Target, a DUF7553 family protein from Halobacteria (possibly a single domain of it): MEQERLDRARQELQWASEHADAHVRTQLESLEGGLFEEEEGTITKDDPGPKVDRVVEVMEKLDELEGEADHPDVAERIGSASDLLEAYLKNHPEDA

Starting nanobody, numbered sequentially along the chain like the target: QVQLQESGGGLVQAGGSLTLSCAVSGLTSSPYTVGWFRQAPGKEREFVAAIRWLTGGAYYTDSVKGRFTISRDNAKNTVFLQMNSLKPEDTAVYYCAADFGGVSSLKTGENKYDYWGQGTQVTVSS

This is the structural model for those sequences.
Amino acid sequence: MEQERLDRARQELQWASEHADAHVRTQLESLEGGLFEEEEGTITKDDPGPKVDRVVEVMEKLDELEGEADHPDVAERIGSASDLLEAYLKNHPEDA
Amino acid sequence: QVQLQESGGGLVQAGGSLTLSCAVSGLTSSPYTVGWFRQAPGKEREFVAAIRWLTGGAYYTDSVKGRFTISRDNAKNTVFLQMNSLKPEDTAVYYCAADFGGVSSLKTGENKYDYWGQGTQVTVSS
Repeated sequence: MEQERLDRARQELQWASEHADAHVRTQLESLEGGLFEEEEGTITKDDPGPKVDRVVEVMEKLDELEGEADHPDVAERIGSASDLLEAYLKNHPEDA
Repeated sequence: QVQLQESGGGLVQAGGSLTLSCAVSGLTSSPYTVGWFRQAPGKEREFVAAIRWLTGGAYYTDSVKGRFTISRDNAKNTVFLQMNSLKPEDTAVYYCAADFGGVSSLKTGENKYDYWGQGTQVTVSS
């Protein structure tokens, strides 16, 4: 399910932010909030999920942060989150 | 049917440069990630670089950082590996690989990639 991909992506970002140093953590928390907490403010009966342009913007920033992370495990989790978001986009109704 | 075809391999002197190309054909959709792996004689195949198709985000193994650059041309469905400052240790068969499944797994792991090219030989002489 597409919601499962979003949930798993969020879990990967939360793990990465908990284990990252301060400046990487701050950026990850901002990206997570901007992607998932905005959904709460715009949620309808049939939650459409985050908009494609927003997801792509977040992925671009995650790819950049992946290269900046000091710990390989943090980088791996950031990359996994970006992969899950890409899979979400390819199966999003607007792309289908 | 998806097919990958590498080109651009050859013989080059140490310190020289080569550009490898990977043409992806038979597409019904874009790949998620395209990677380059290499296998030297008697060694296991190892990860070199990968690029996320959507964003252009690039990832490299440590031994090639600063020397190799991966890029893509979406209009031509082609991925490039620019190899500079080549060393004899870079001698290998280079394979491109593509992920169309979107499985969440390590970019460095071969299991991420669904389709593989036949390989192109790069030989760096001293």

All structures and outcomes here were computed, with each design judged at its predicted interface, and none was measured.

## Candidate 1

Editing the binder's Ser29 to Ile, in CDR1, came out ahead of the starting design in the prediction. Neither side chain touched the target consistently, so the contacts did not explain the gain. Ile29 was carried forward into the baseline.

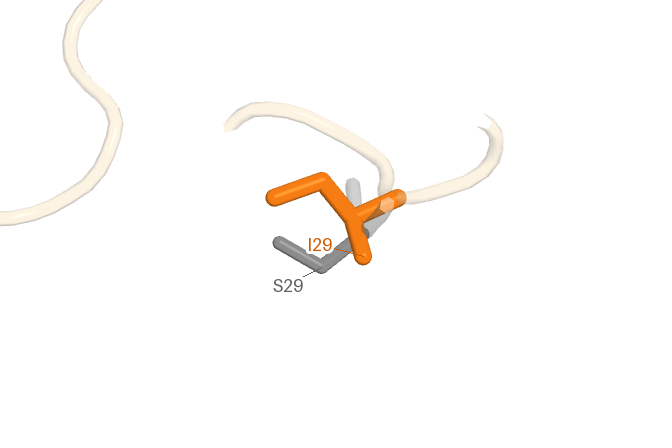
Ser29 to Ile, with the old side chain gray and the new one orange; target residues, blue in the close-ups, are too distant to appear here. Throughout, dashed lines are the polar contacts of just the one model drawn; the text counts only contacts that most of the models share.

## Candidate 2

Tyr32 to Asp in CDR1, with Thr55 to Arg in CDR2, fell far behind in the prediction. The binder could no longer be placed reliably. Tyr32 had rested against the target's Glu86, Ala87 and Lys90, and Thr55 against its Met59. Asp may have been repelled by Glu86, or Arg may have been too long for the site. Both were dropped.

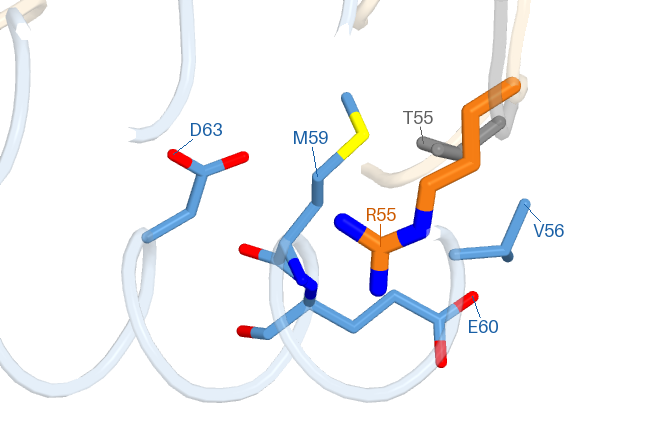
Thr55 to Arg, with target Val56, Met59, Glu60 and Asp63.

## Candidate 3

Tyr32 to Phe and Leu54 to Ile, in CDR2, together came out far behind and were discarded. The modelled binding position became uncertain. Phe removed only the hydroxyl from the ring beside target Glu86, Ala87 and Lys90. Ile moved a branch closer to the backbone, where Leu54 had met target Glu86 and Leu89. This pair alone could not show which change mattered.

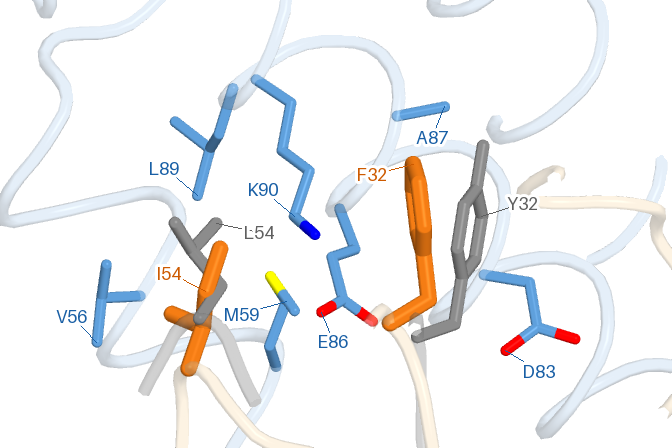
Tyr32 to Phe and Leu54 to Ile, with target residues including Met59, Glu86, Leu89 and Lys90.

## Candidate 4

Gly57 to Val in CDR2, with Lys107 to Leu in CDR3, came out ahead in the prediction. Gly57 had made no lasting contact, whereas Val lay against target Asp63 and Glu64. Lys107 had formed a salt bridge with target Glu66 and hydrogen bonds to Glu66 and the Asp63 backbone. Leu simply leaned on Glu66.

Nearby, the binder's Arg52 left target Met59 and Ser82 and gained a salt bridge to Glu66, while its Thr55 gained packing and a hydrogen bond with Asp63. Arg52 may thus have made up for the lost lysine charge. Neither edit could be credited alone, and both joined the baseline.

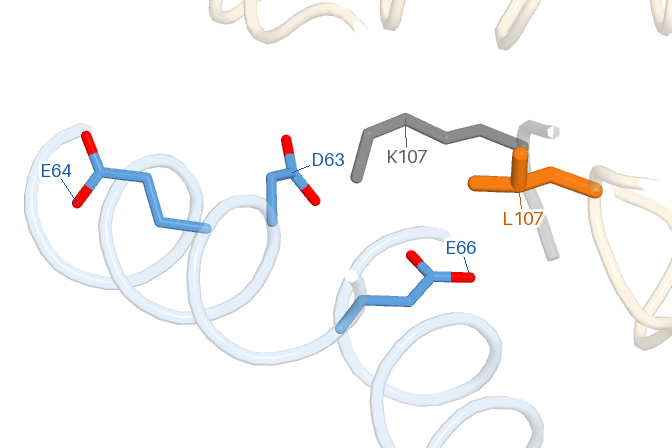
Lys107 to Leu, with target Asp63, Glu64 and Glu66.

## Candidate 5

With Arg52 to Pro in CDR2 and Gly102 to Ala in CDR3, the prediction put the candidate far behind. No dependable complex emerged. Arg52 had formed salt bridges with target Asp63, Glu66 and Asp83, which proline cannot do, while Gly102 had only grazed Asp83. Losing the charge was a plausible cause, though either edit could have distorted its loop. Neither was kept.

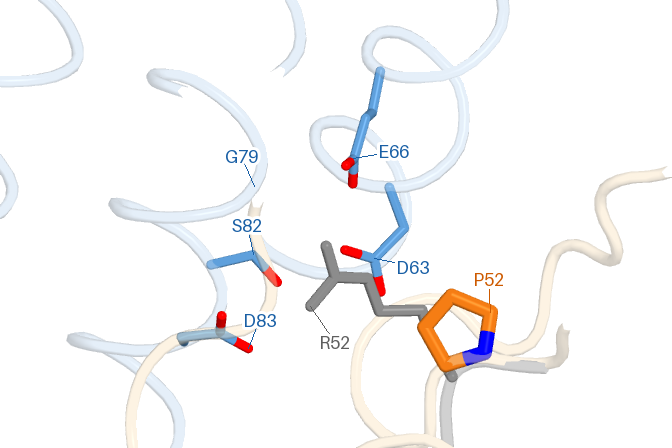
Arg52 to Pro, with target residues including Asp63, Glu66 and Asp83.

## Candidate 6

Val57 to Thr, paired with Leu106 to Pro in CDR3, finished far behind the baseline and was set aside. The binder's placement was unresolved. Thr put a hydroxyl on the side chain that had lain against target Asp63 and Glu64. Pro shortened the one covering target Pro72 and Glu76 and constrained its backbone. Either could have disturbed the packing.

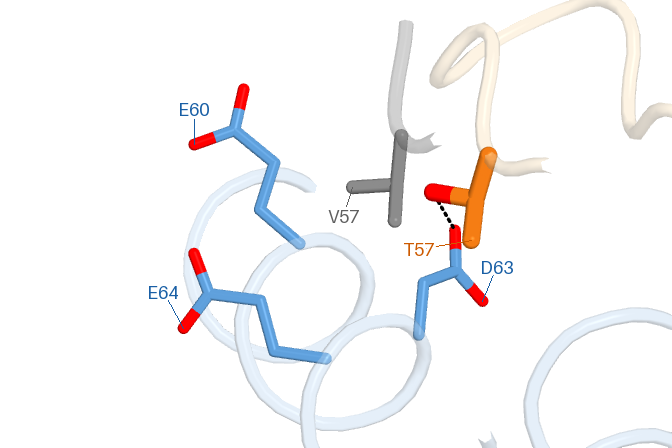
Val57 to Thr, with target Glu60, Asp63 and Glu64.

## Candidate 7

Tyr32 to Phe, on its own, came out about level in the prediction. Phe touched the same target residues as Tyr, namely Asp83, Glu86, Ala87 and Lys90, so the hydroxyl appeared dispensable. This cast suspicion on Leu54 to Ile in candidate 3, although the baseline had changed since then. Tyr32 stayed.

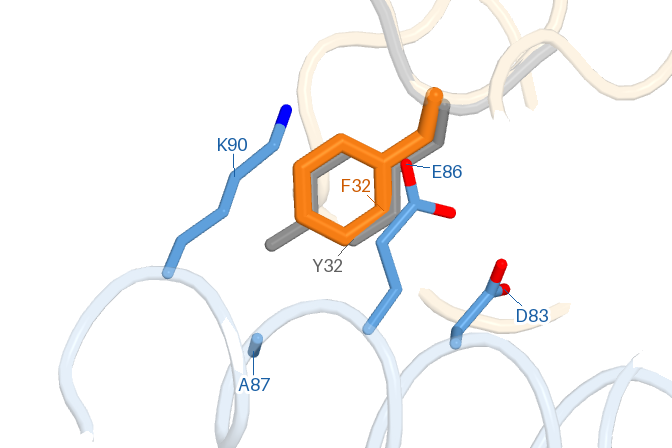
Tyr32 to Phe, with target Asp83, Glu86, Ala87 and Lys90.

## Candidate 8

Combining Tyr32 to Lys with Leu54 to Phe left the candidate far behind, without a trustworthy predicted arrangement. Lys might have suited target Asp83 and Glu86, but it removed the flat ring and put a positive charge near target Lys90. Phe added bulk where Leu54 had fitted against target Met59 and Glu86. The effects could not be separated, and both edits were dropped.

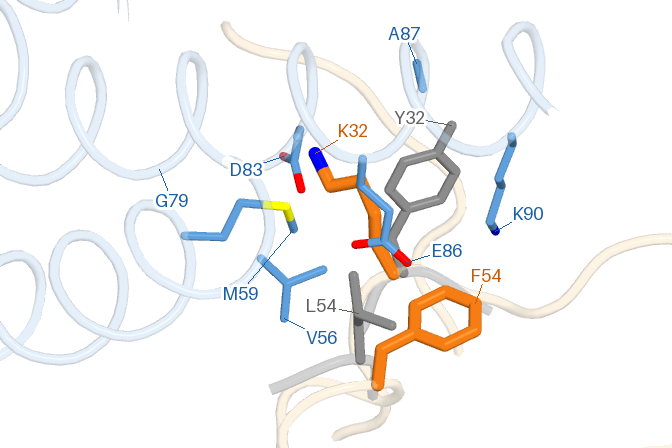
Tyr32 to Lys and Leu54 to Phe, with target residues including Met59, Asp83, Glu86 and Lys90.

## Candidate 9

The single CDR1 edit Pro31 to Lys came out far behind and was not kept. The prediction no longer settled on a binding position. Pro31 had only brushed target Glu86 and Lys90, too little contact to explain the drop. Its rigidity may have helped position the neighboring binder residues Ser30 and Tyr32.

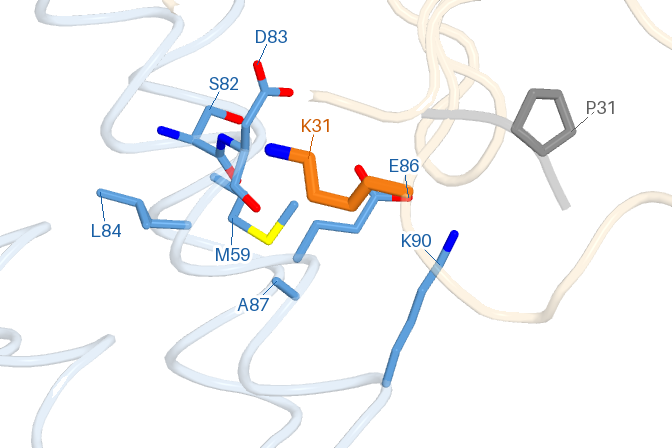
Pro31 to Lys, with target residues including Asp83, Glu86 and Lys90.

## Candidate 10

Val57 to His and Leu106 to Asn landed far behind in the prediction, which gave no reliable complex. Both replaced aliphatic side chains with more polar ones, facing target Asp63 and Glu64 at the first site and Pro72 and Glu76 at the second. As in candidate 6, at least one site seemed to need its nonpolar packing. The baseline stood.

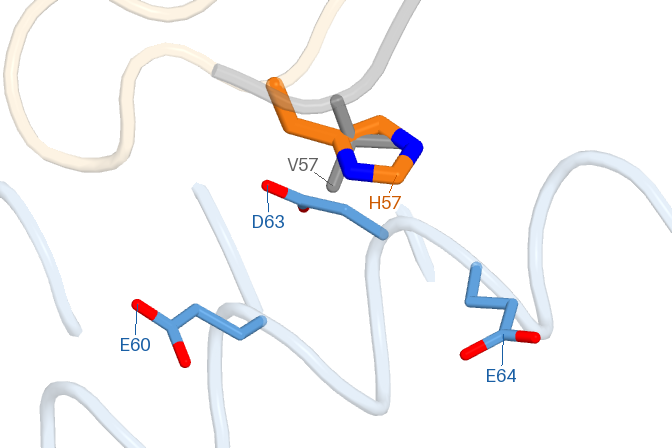
Val57 to His, with target Glu60, Asp63 and Glu64.

## Candidate 11

For Tyr32 to Phe with Glu110 to Pro in CDR3, the prediction was roughly a tie with the baseline. Phe again preserved the ring's contacts with target Asp83, Glu86, Ala87 and Lys90. Binder position 110 stayed clear of the target with either residue and appeared to tolerate proline. Neither edit was adopted.

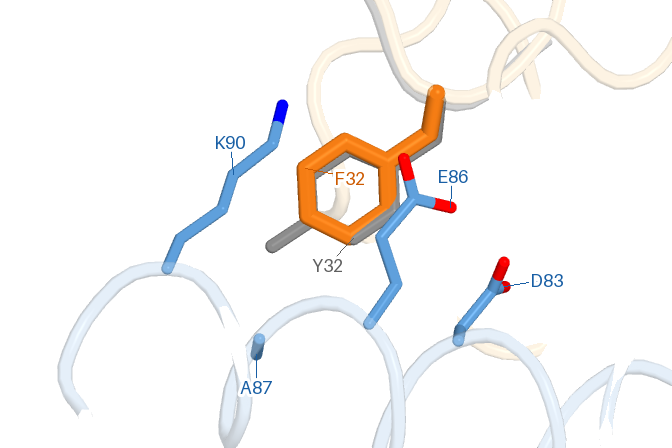
Tyr32 to Phe, beside target Asp83, Glu86, Ala87 and Lys90.

## Candidate 12

Tyr32 to Val together with Leu106 to Ala came out far behind, and the modelled docking became unreliable. Both edits shrank contact residues, the first across the target helix from Asp83 to Lys90 and the second over target Pro72 and Glu76. Nonpolar character was apparently not enough without sufficient size, at one site or both. They were discarded.

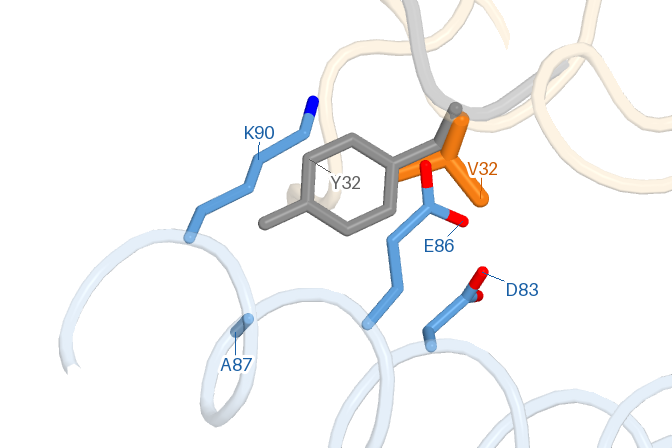
Tyr32 to Val, with target Asp83, Glu86, Ala87 and Lys90.

## Candidate 13

The prediction placed Pro31 to Glu with Arg52 to His far behind, with no clear position for the binder. Glu brought a negative charge near target Glu86. His, shorter than Arg and mostly neutral, was unlikely to bridge target Asp63, Glu66 and Asp83. Since both Lys and Glu at binder position 31 had now accompanied a large drop, losing proline may have mattered more than charge. Neither edit was kept.

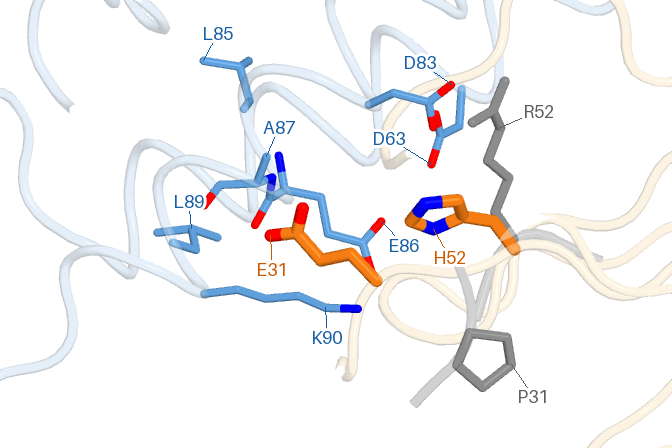
Arg52 to His and Pro31 to Glu, with target residues including Asp63, Asp83, Glu86 and Lys90.

## Candidate 14

Arg52 to Asn and Leu54 to Tyr trailed far behind in the prediction and were dropped. The complex was again poorly defined. Asn lacked the reach and charge for the target's acidic cluster, and Tyr may have crowded target Met59 and Glu86. This matched earlier results at both binder positions, though neither had been edited alone.

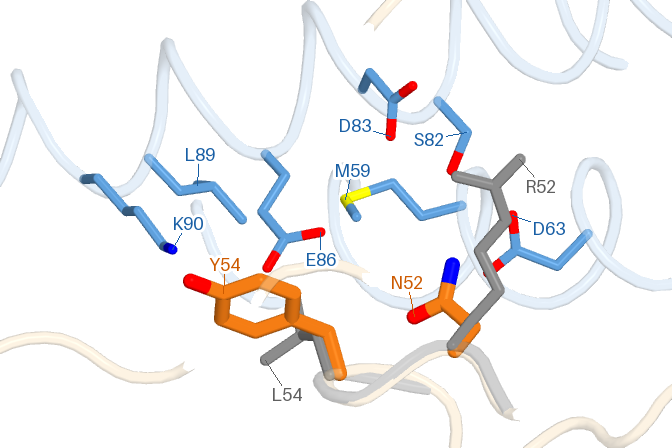
Arg52 to Asn and Leu54 to Tyr, with target residues including Met59, Asp63, Asp83 and Glu86.

## Candidate 15

Val34 to Met in CDR1, with Ser105 to Ala in CDR3, came out ahead in the prediction. Binder position 34 had no sustained target contact before or after, and Ala105 skimmed target Glu76 just as Ser had. The binder's Tyr59 lost its packing against target Asp63. These contacts did not account for the gain, which may have come from better internal support of the loops. Both edits entered the baseline.

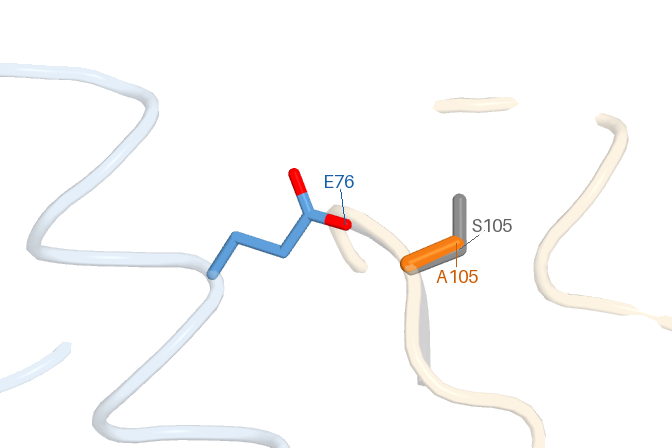
Ser105 to Ala, with target Glu76.

## Candidate 16

Thr108 to Ala, in CDR3, came out behind in the prediction. Neither residue held a contact with the target, but the binder's Leu106 lost touch with target Ala75. Thr108 may therefore have helped hold the loop in place, and it was retained.

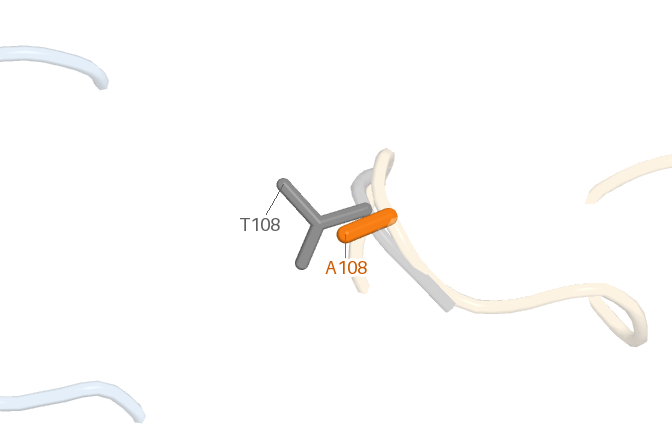
Thr108 to Ala, with no target residue near enough to be drawn.

## Candidate 17

Changing Thr55 to Met put the candidate far behind, with no convincing predicted placement. Thr55 had nestled against target Met59, Glu60 and Asp63 and hydrogen-bonded to Asp63. Met lacked the hydroxyl and was longer, like the Arg in candidate 2, suggesting a site with little spare room. Thr55 stayed.

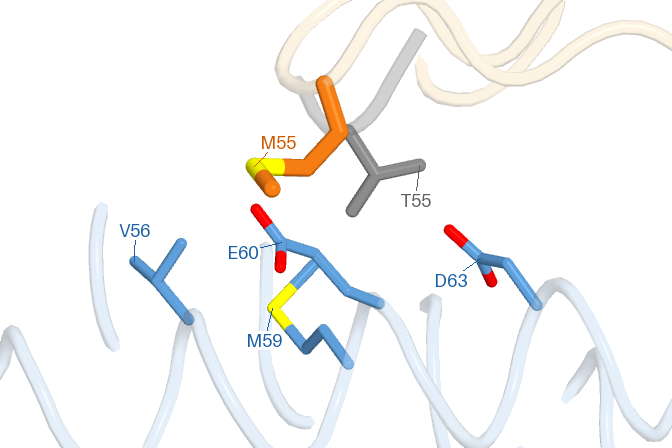
Thr55 to Met, with target Val56, Met59, Glu60 and Asp63.

## The final design

Candidate 15 was the best overall, carrying Ser29 to Ile, Val34 to Met, Gly57 to Val, Ser105 to Ala and Lys107 to Leu. It came out far ahead of the starting design in the prediction, with a moderately confident interface.

Final sequence: QVQLQESGGGLVQAGGSLTLSCAVSGLTISPYTMGWFRQAPGKEREFVAAIRWLTGVAYYTDSVKGRFTISRDNAKNTVFLQMNSLKPEDTAVYYCAADFGGVSALLTGENKYDYWGQGTQVTVSS

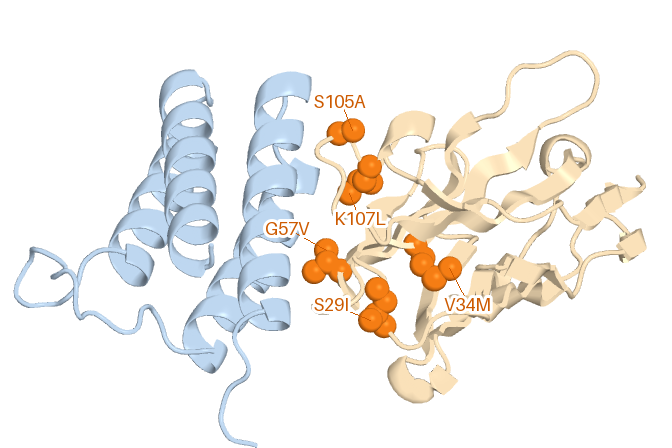
The whole final complex, with the target pale blue, the binder pale orange and the side chains that differ from the start as orange spheres.

## What the predictions favor

On this acidic, helical surface, the predictions favor long, positively charged binder side chains: Arg52 reaching target Asp63, Glu66 and Asp83, and Lys112 pairing with Asp83. Around them they favor an aromatic ring, Tyr or Phe, at binder position 32, Leu54 against target Met59 and Glu86, and a small hydroxyl-bearing Thr55 at target Asp63. Aliphatic packing completes the interface, with binder Val57 on target Asp63 and Glu64, Leu106 on Pro72, Ala75 and Glu76, and Leu107 on Glu66. The binder's Ser30 backbone, Tyr59 and Ser104 add hydrogen bonds to target Lys90, the Asp63 backbone and Ser80, respectively, though none was edited.

The clearest things to avoid, from single edits, are Lys in place of binder Pro31, Met in place of Thr55 and, less severely, Ala in place of Thr108. Paired edits also argue, less directly, against losing Arg52 or the ring at 32, reshaping Leu54, making Val57 polar, and making Leu106 smaller or polar. Extra positive charge is no guarantee of better predicted binding here, and residues with little or no target contact can still matter.